# A minibinder against a bacterial DUF5615 protein

The starting design is a helical minibinder of 92 residues that rests its first two helices against the target, a bacterial DUF5615 domain-containing protein.

Target sequence: MRPRFLLDEHLDRTIQAQLREIHVRLIGDKGVPPRGTPDPDILTWIEHNTYILVTNNRTTMPRHLIEHLQTGGHVPGILCFPQRTSIGIYIKELRGIWESFEPDQYRDVIQYLPQRRK

Starting binder: QVNFARIIRLAINTFRQGDDDDRKNFFTTAMEGVRSSDDTDSYFEDLLKEVEGDPELSEAARKKAEKSGTPSAKEAALEILDVLYDQWRAEQ

Co-folded model of the target and the binder:
Amino acid sequence: MRPRFLLDEHLDRTIQAQLREIHVRLIGDKGVPPRGTPDPDILTWIEHNTYILVTNNRTTMPRHLIEHLQTGGHVPGILCFPQRTSIGIYIKELRGIWESFEPDQYRDVIQYLPQRRK
Amino acid sequence: QVNFARIIRLAINTFRQGDDDDRKNFFTTAMEGVRSSDDTDSYFEDLLKEVEGDPELSEAARKKAEKSGTPSAKEAALEILDVLYDQWRAEQ
Repeated sequence: MRPRFLLDEHLDRTIQAQLREIHVRLIGDKGVPPRGTPDPDILTWIEHNTYILVTNNRTTMPRHLIEHLQTGGHVPGILCFPQRTSIGIYIKELRGIWESFEPDQYRDVIQYLPQRRK
Repeated sequence: QVNFARIIRLAINTFRQGDDDDRKNFFTTAMEGVRSSDDTDSYFEDLLKEVEGDPELSEAARKKAEKSGTPSAKEAALEILDVLYDQWRAEQ
């Protein structure tokens, strides 16, 4: 099954535009959470709608996910990039994940990207 | 029921892939969250599976259950988090 990605409101829309073959939404688009939606509500939304969240929030997202899990919640996955990650790196990583997606590798975890090759 | 196995899976992934700030932040947050949670014997076998590849984490998971004869997923999670953090600090 191919993943669907939800981009955090702070990420560049060019990422979405460059991934036309992949289902990518940006927070604030029609039919997804509006800009300013609190992270806990985003986690509930991606759980119910089966999206992988893409974000550069590495400071508070772990706490939000732990709290979500503790209430019996789940997530399809969260991808965390460094704050100053180039659009090209986002595109490369998201395309790679889409091509080789295994849901169990992402469920209920944060993947810290880009990863070193092994 | 709190699924401590999921928290441990997240912890292992964070320590494998994160930087030092990610690890410190996660440890503090996870310890607070687990300490404040109700205990359960649910998901104890799943928790053992999450740590089966690491002998120290496996020992931590079984430590009190073997002594008491009653599994506690909460106590296992706390012991695993402590050992995971100590492993990282020893590598610094």

All structures and outcomes here are computed predictions, not laboratory measurements. Residues belong to the binder unless identified as the target's.

On helix 1, Arg6 forms a salt bridge with target Asp108, and Leu10 nestles against target Leu65, Val109 and Ile110. Asn13 and Gln17 hydrogen-bond to the backbone of a target strand. On helix 2, Phe26 and Thr29 cover target Ile66, while Asp22 and Glu32 pair with target Arg58 and Arg63, respectively. Each mutant is compared with the baseline, the best design so far.

## 1. What does changing asparagine 13 to arginine do?

The mutant is predicted to bind worse. Arginine reaches target Gln105, Val109 and Gln111, but gives up asparagine's hydrogen bond to the backbone of target Ile110. Gln17 also stops packing against target Gln111, so these long neighbors may compete for space.

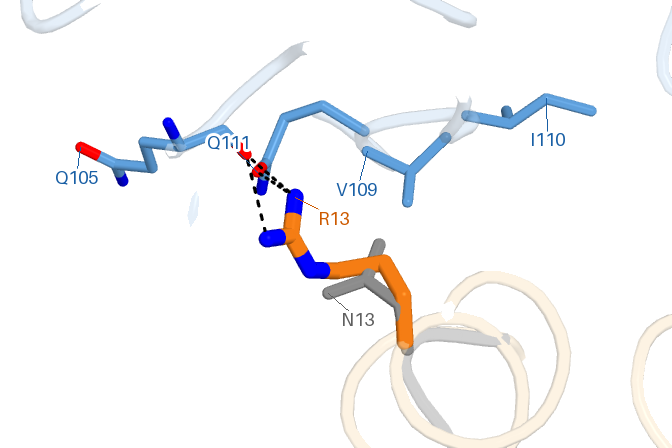
Asparagine 13 (gray) to arginine (orange), with target Gln105, Val109, Ile110 and Gln111 in blue. Dashes in these pictures mark polar contacts in a single prediction; only those that persist from model to model count as bonds in the text.

## 2. What about arginine 6 to alanine, glutamine 17 to histidine and phenylalanine 26 to tyrosine?

The calculation strongly disfavors them. Ala6 cannot form the salt bridge to target Asp108, and His17 only grazes the strand where glutamine made hydrogen bonds. Tyr26 still meets target Ile66. The lost polar contacts are plausible causes, though no substitution is isolated.

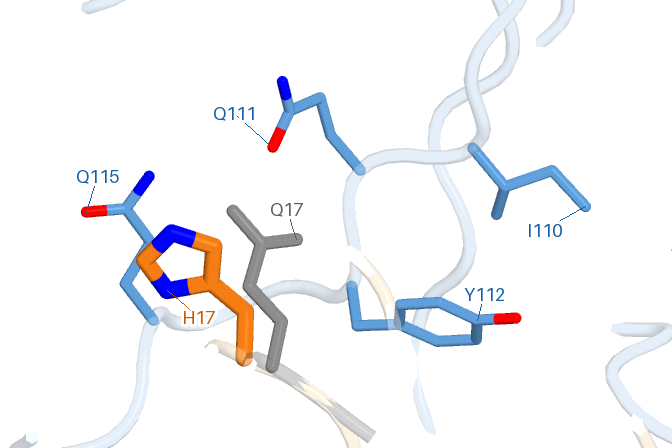
Glutamine 17 to histidine, with target Gln111, Tyr112 and Gln115.

## 3. How do aspartate 22 to glutamine, threonine 29 to serine and alanine 30 to arginine fare?

Predicted binding is far worse, and the binder cannot be placed reliably. Removing the charge that paired with target Arg58 while adding a positive one may suit this basic surface poorly.

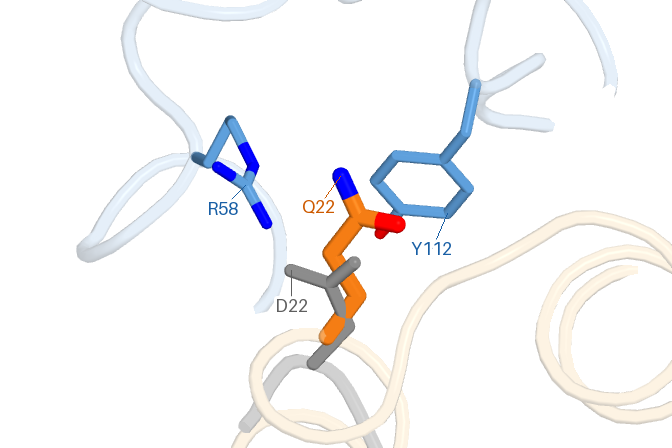
Aspartate 22 to glutamine, with target Arg58 and Tyr112.

## 4. What follows from valine 34 to alanine?

The modelled interaction gets weaker. Valine only brushes target Gln70, yet shortening it takes Phe26 and Thr29 off target Ile66 and shifts Leu10 from target Leu65 to Ile66. Val34 may help position helix 2.

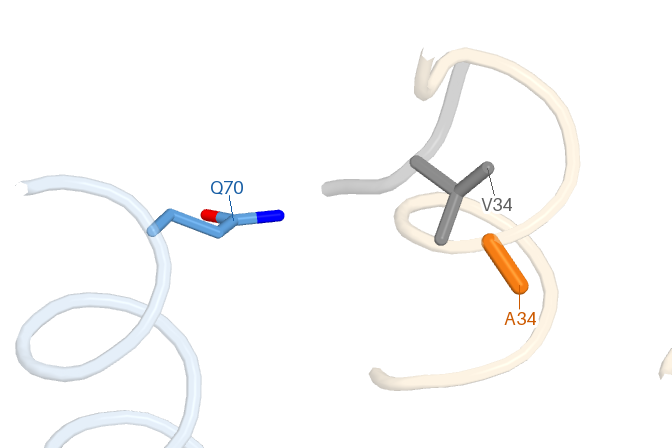
Valine 34 to alanine, with target Gln70.

## 5. How does leucine 10 to phenylalanine compare?

Predicted binding is about the same. The ring keeps leucine's hydrophobic partners and adds target Pro62 and Ile66, but Glu32 loses its salt bridge to target Arg63, perhaps offsetting the gain. Leucine stays.

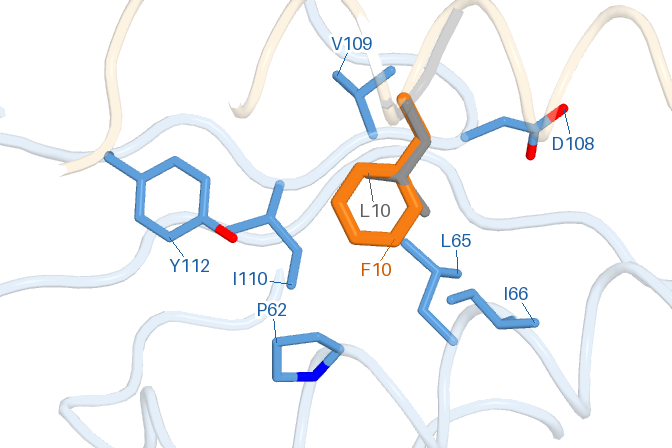
Leucine 10 to phenylalanine, with target Pro62, Leu65, Ile66, Val109 and Ile110.

## 6. What does glutamine 17 to phenylalanine do?

It is predicted to impair binding greatly. Glutamine hydrogen-bonds to target Gln111, Gln115 and the Tyr112 backbone, whereas the ring merely leans on target Gln115. This site appears to need hydrogen bonding more than hydrophobic bulk.

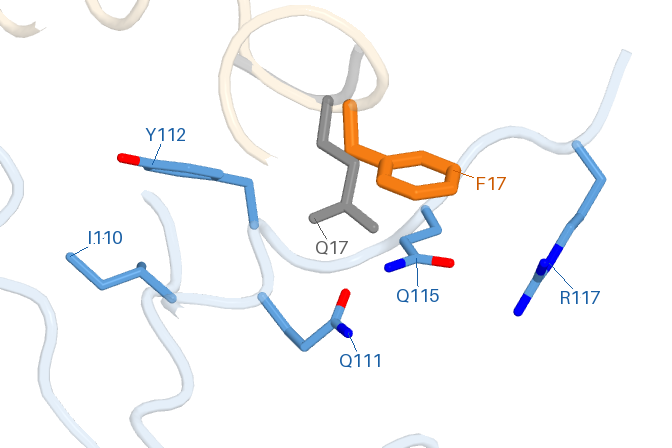
Glutamine 17 to phenylalanine, with target Gln111, Tyr112 and Gln115.

## 7. What comes of isoleucine 7 to valine, leucine 10 to valine and glutamate 32 to aspartate?

The modelled interaction becomes much weaker. Val7 loses target Gln70, Val10 loses target Ile110, and Asp32 no longer pairs with target Arg63. Each side chain keeps its character but is shorter, suggesting that reach matters, though their effects cannot be separated.

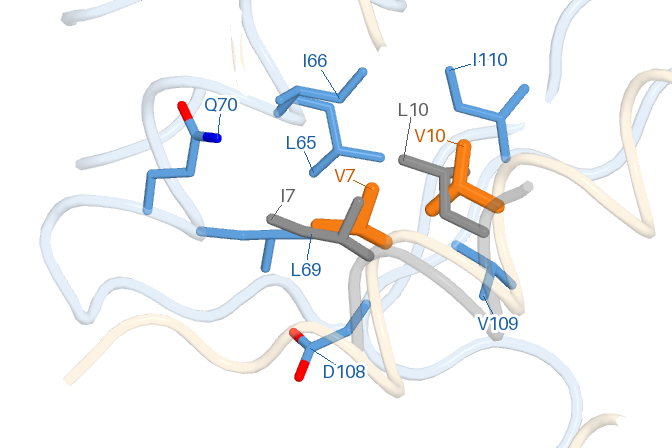
Leucine 10 and isoleucine 7 to valine, with target Leu65, Gln70, Val109 and Ile110.

## 8. What about leucine 10 to glutamate, aspartate 19 to methionine and valine 34 to alanine?

This mutant is predicted to bind far worse, with no dependable arrangement on the target. Burying a carboxylate in Leu10's hydrophobic site would probably be costly, but Ala34 was already disfavored alone, and Met19 may contribute too.

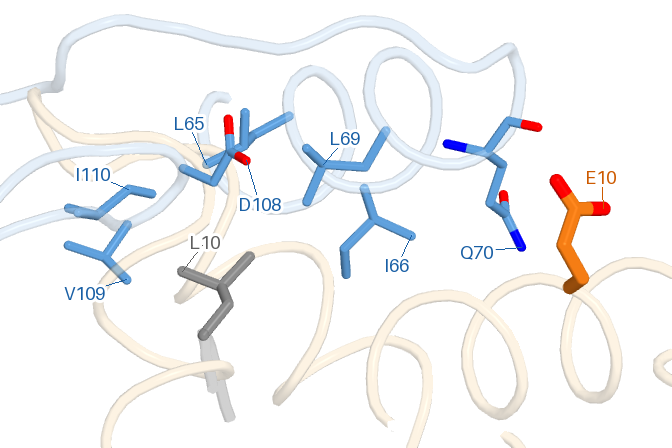
Leucine 10 to glutamate, overlaid on the baseline's pose, with target Leu65, Val109 and Ile110.

## 9. How do glutamine 17 to lysine, aspartate 22 to histidine and asparagine 25 to serine fare?

They are disfavored by the calculation. Lys17 touches target Tyr112 without glutamine's hydrogen bonds, and His22 trades the salt bridge with target Arg58 for packing against target Thr59 and Pro62. Ser25 preserves the bond to the backbone of target Thr59. The new packing apparently does not make up for the polar losses.

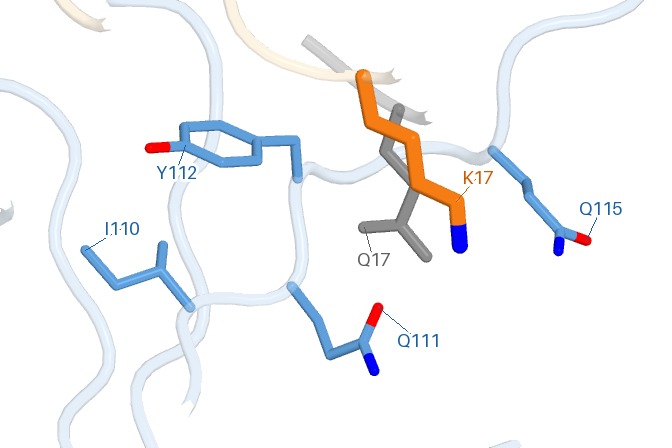
Glutamine 17 to lysine, with target Gln111, Tyr112 and Gln115.

## 10. What follows from glycine 33 to alanine?

The substitution is predicted to improve binding and enters the baseline. Residue 33 keeps its backbone hydrogen bond to target Gln70. Farther away, the backbones of Arg16 and Gly18 gain bonds to target Arg116, which also comes near the like-charged Arg23. Alanine favors helices more than glycine does, so it may steady helix 2.

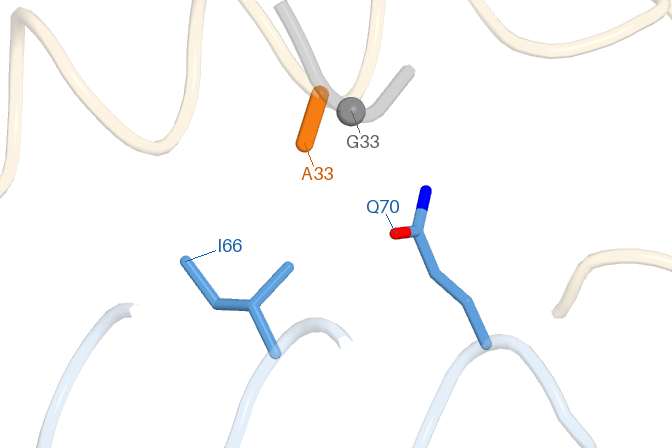
Glycine 33 to alanine, with target Ile66 and Gln70.

## 11. What comes of asparagine 13 to arginine, glutamine 17 to threonine and leucine 81 to isoleucine?

The modelled interaction gets stronger, and all three join Ala33 in the baseline. Arg13 exchanges a bond to the target backbone at Ile110 for one at Gln105, and lies against target Val109 and Gln111. Thr17 loses the hydrogen bond to target Gln111 but retains the one to the backbone of target Tyr112, while its own backbone engages target Arg116. Ile81 makes no lasting target contact.

Arg9 and Asp19 also gain salt bridges to target Asp104 and Arg58, respectively. Since Arg13 was disfavored in the starting design, the compact threonine may give it room, but no substitution can take sole credit.

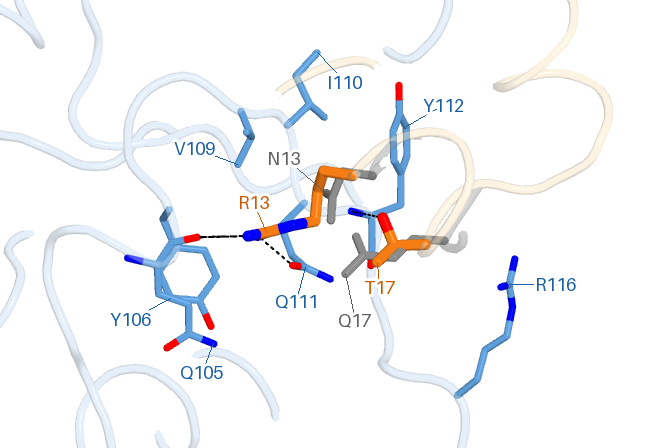
Glutamine 17 to threonine and asparagine 13 to arginine, with target Gln105, Val109, Gln111, Tyr112 and Arg116.

## 12. What does arginine 23 to tryptophan do?

It is strongly disfavored by the calculation. A positive charge near target Arg116 disappears, but tryptophan finds no steady target partner, and Arg6 and Arg9 lose their salt bridges. The local contacts do not explain these distant losses.

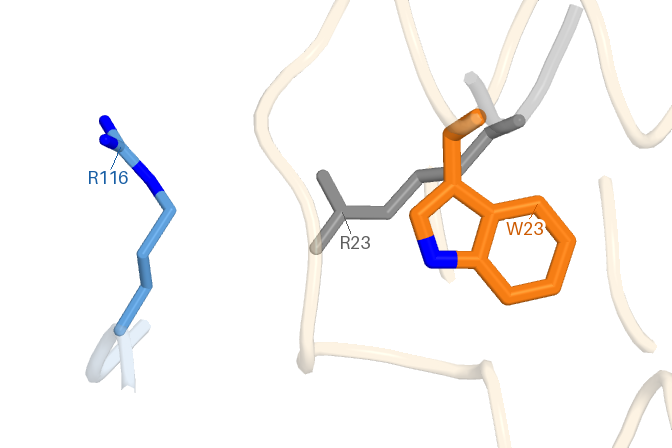
Arginine 23 to tryptophan, with target Arg116.

## 13. What about leucine 10 to phenylalanine, glutamate 52 to serine and proline 71 to arginine?

Together they are predicted to impair binding. Phe10 again adds target Pro62 and Ile66, while Arg9 loses its salt bridge to target Asp104. Binder positions 52 and 71 have no persistent target contact before or after, so any effect from them is presumably indirect.

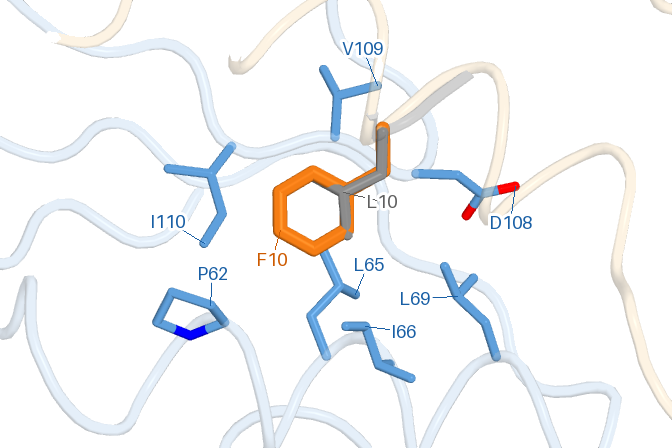
Leucine 10 to phenylalanine, with target Pro62, Leu65, Ile66 and Leu69.

## 14. How does arginine 9 to glutamine compare?

The mutant is predicted to bind much worse. Arginine pairs with target Asp104, bonds to the backbone of target Arg107 and rests on target Val109, whereas glutamine only skims target Asp108. Both charge and length seem useful here.

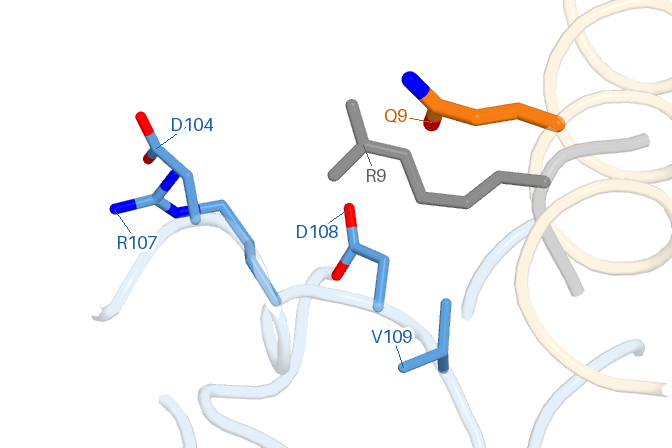
Arginine 9 to glutamine, with target Asp104, Arg107, Asp108 and Val109.

## 15. How do leucine 10 to arginine, arginine 13 to isoleucine and threonine 14 to isoleucine fare?

The calculation heavily disfavors them and yields no trustworthy placement. Arg10 would bring charge into a hydrophobic patch, and the Ile13 side chain cannot hydrogen-bond to target Gln105 or Gln111. Either could matter, as could altering Thr14 beside target Tyr112.

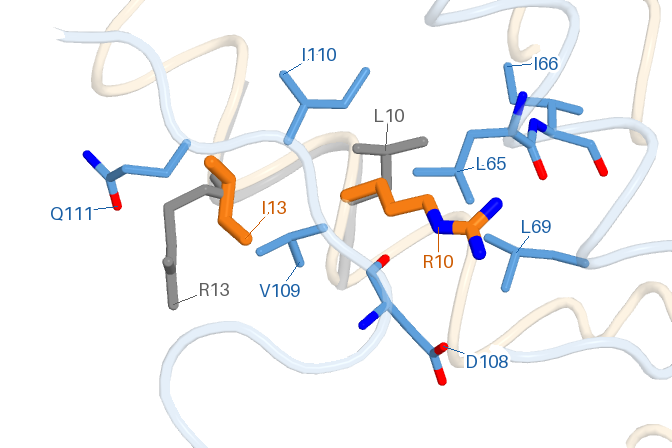
Leucine 10 to arginine and arginine 13 to isoleucine, overlaid on the baseline's pose, with target Leu65, Val109, Ile110 and Gln111.

## 16. What does leucine 10 to phenylalanine do alone in this baseline?

The modelled interaction is essentially unchanged, so leucine remains. Added packing against target Pro62 and Ile66 may be balanced by Ile7 leaving target Gln70 and Arg9 losing its salt bridge. This suggests that the decline in mutant 13 involved Ser52, Arg71 or both.

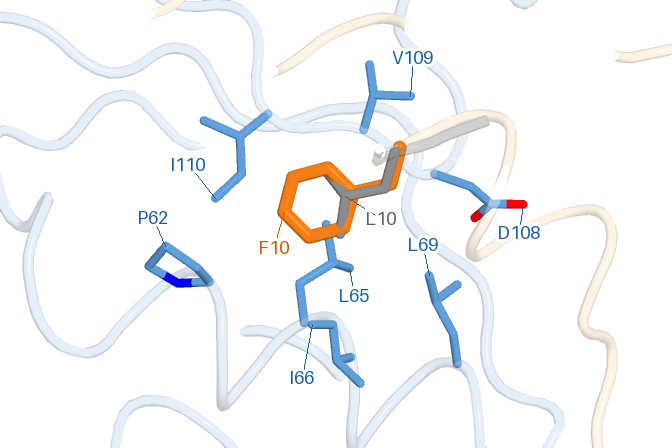
Leucine 10 to phenylalanine, with target Pro62, Leu65, Ile66, Val109 and Ile110.

## 17. What comes of arginine 6 to glutamine, phenylalanine 26 to lysine and alanine 33 to serine?

Predicted binding falls sharply, leaving the binder's position uncertain. Gln6 lacks the charge that paired with target Asp108, Lys26 puts a charge where a ring covered target Ile66, and Ser33 may support the helix less well. Their individual effects are unresolved.

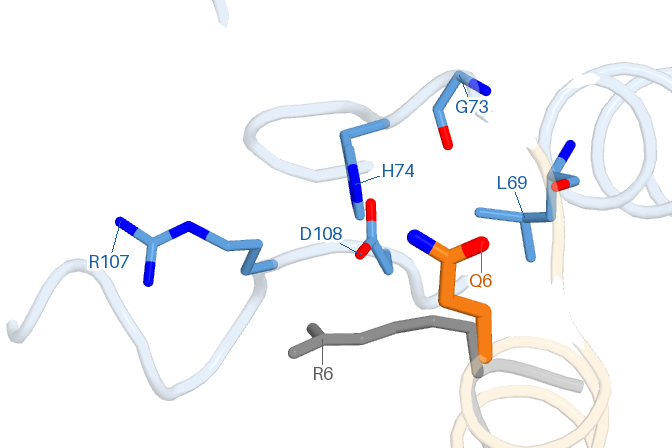
Arginine 6 to glutamine, overlaid on the baseline's pose, with target Leu69, Arg107 and Asp108.

## Which design comes out best, and what does this target want?

Mutant 11 is the overall best and is predicted to bind far better than the start. It carries asparagine 13 to arginine, glutamine 17 to threonine, glycine 33 to alanine and leucine 81 to isoleucine.

Final binder: QVNFARIIRLAIRTFRTGDDDDRKNFFTTAMEAVRSSDDTDSYFEDLLKEVEGDPELSEAARKKAEKSGTPSAKEAALEIIDVLYDQWRAEQ

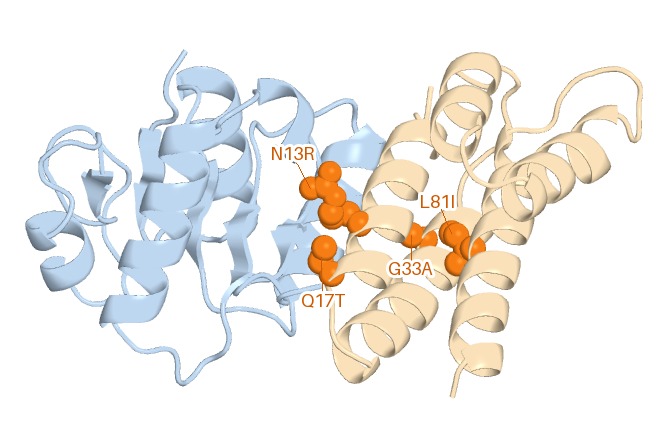
The final complex, with the target pale blue, the binder pale orange and side chains that differ from the start as orange spheres.

On binder helix 1, the predictions favor leucine or phenylalanine at position 10 against target Leu65, Val109 and Ile110, with arginines at 6 and 9 facing target Asp108 and Asp104. Position 17 does best with a side chain that hydrogen-bonds to the backbone of target Tyr112, as glutamine and threonine do. Arg13 is favored only in combination, here with Thr17, Ala33 and Ile81.

In and beside helix 2, the favored design presents acidic residues at 19, 22 and 32 to target Arg58 and Arg63, covers target Ile66 with Phe26, and has alanine at 33. The predictions argue against glutamine at 9, phenylalanine at 17 and, less certainly because other substitutions came along, a charged or shortened side chain at 10. They also favor keeping Arg23 and Val34, even though neither makes much direct contact with the target.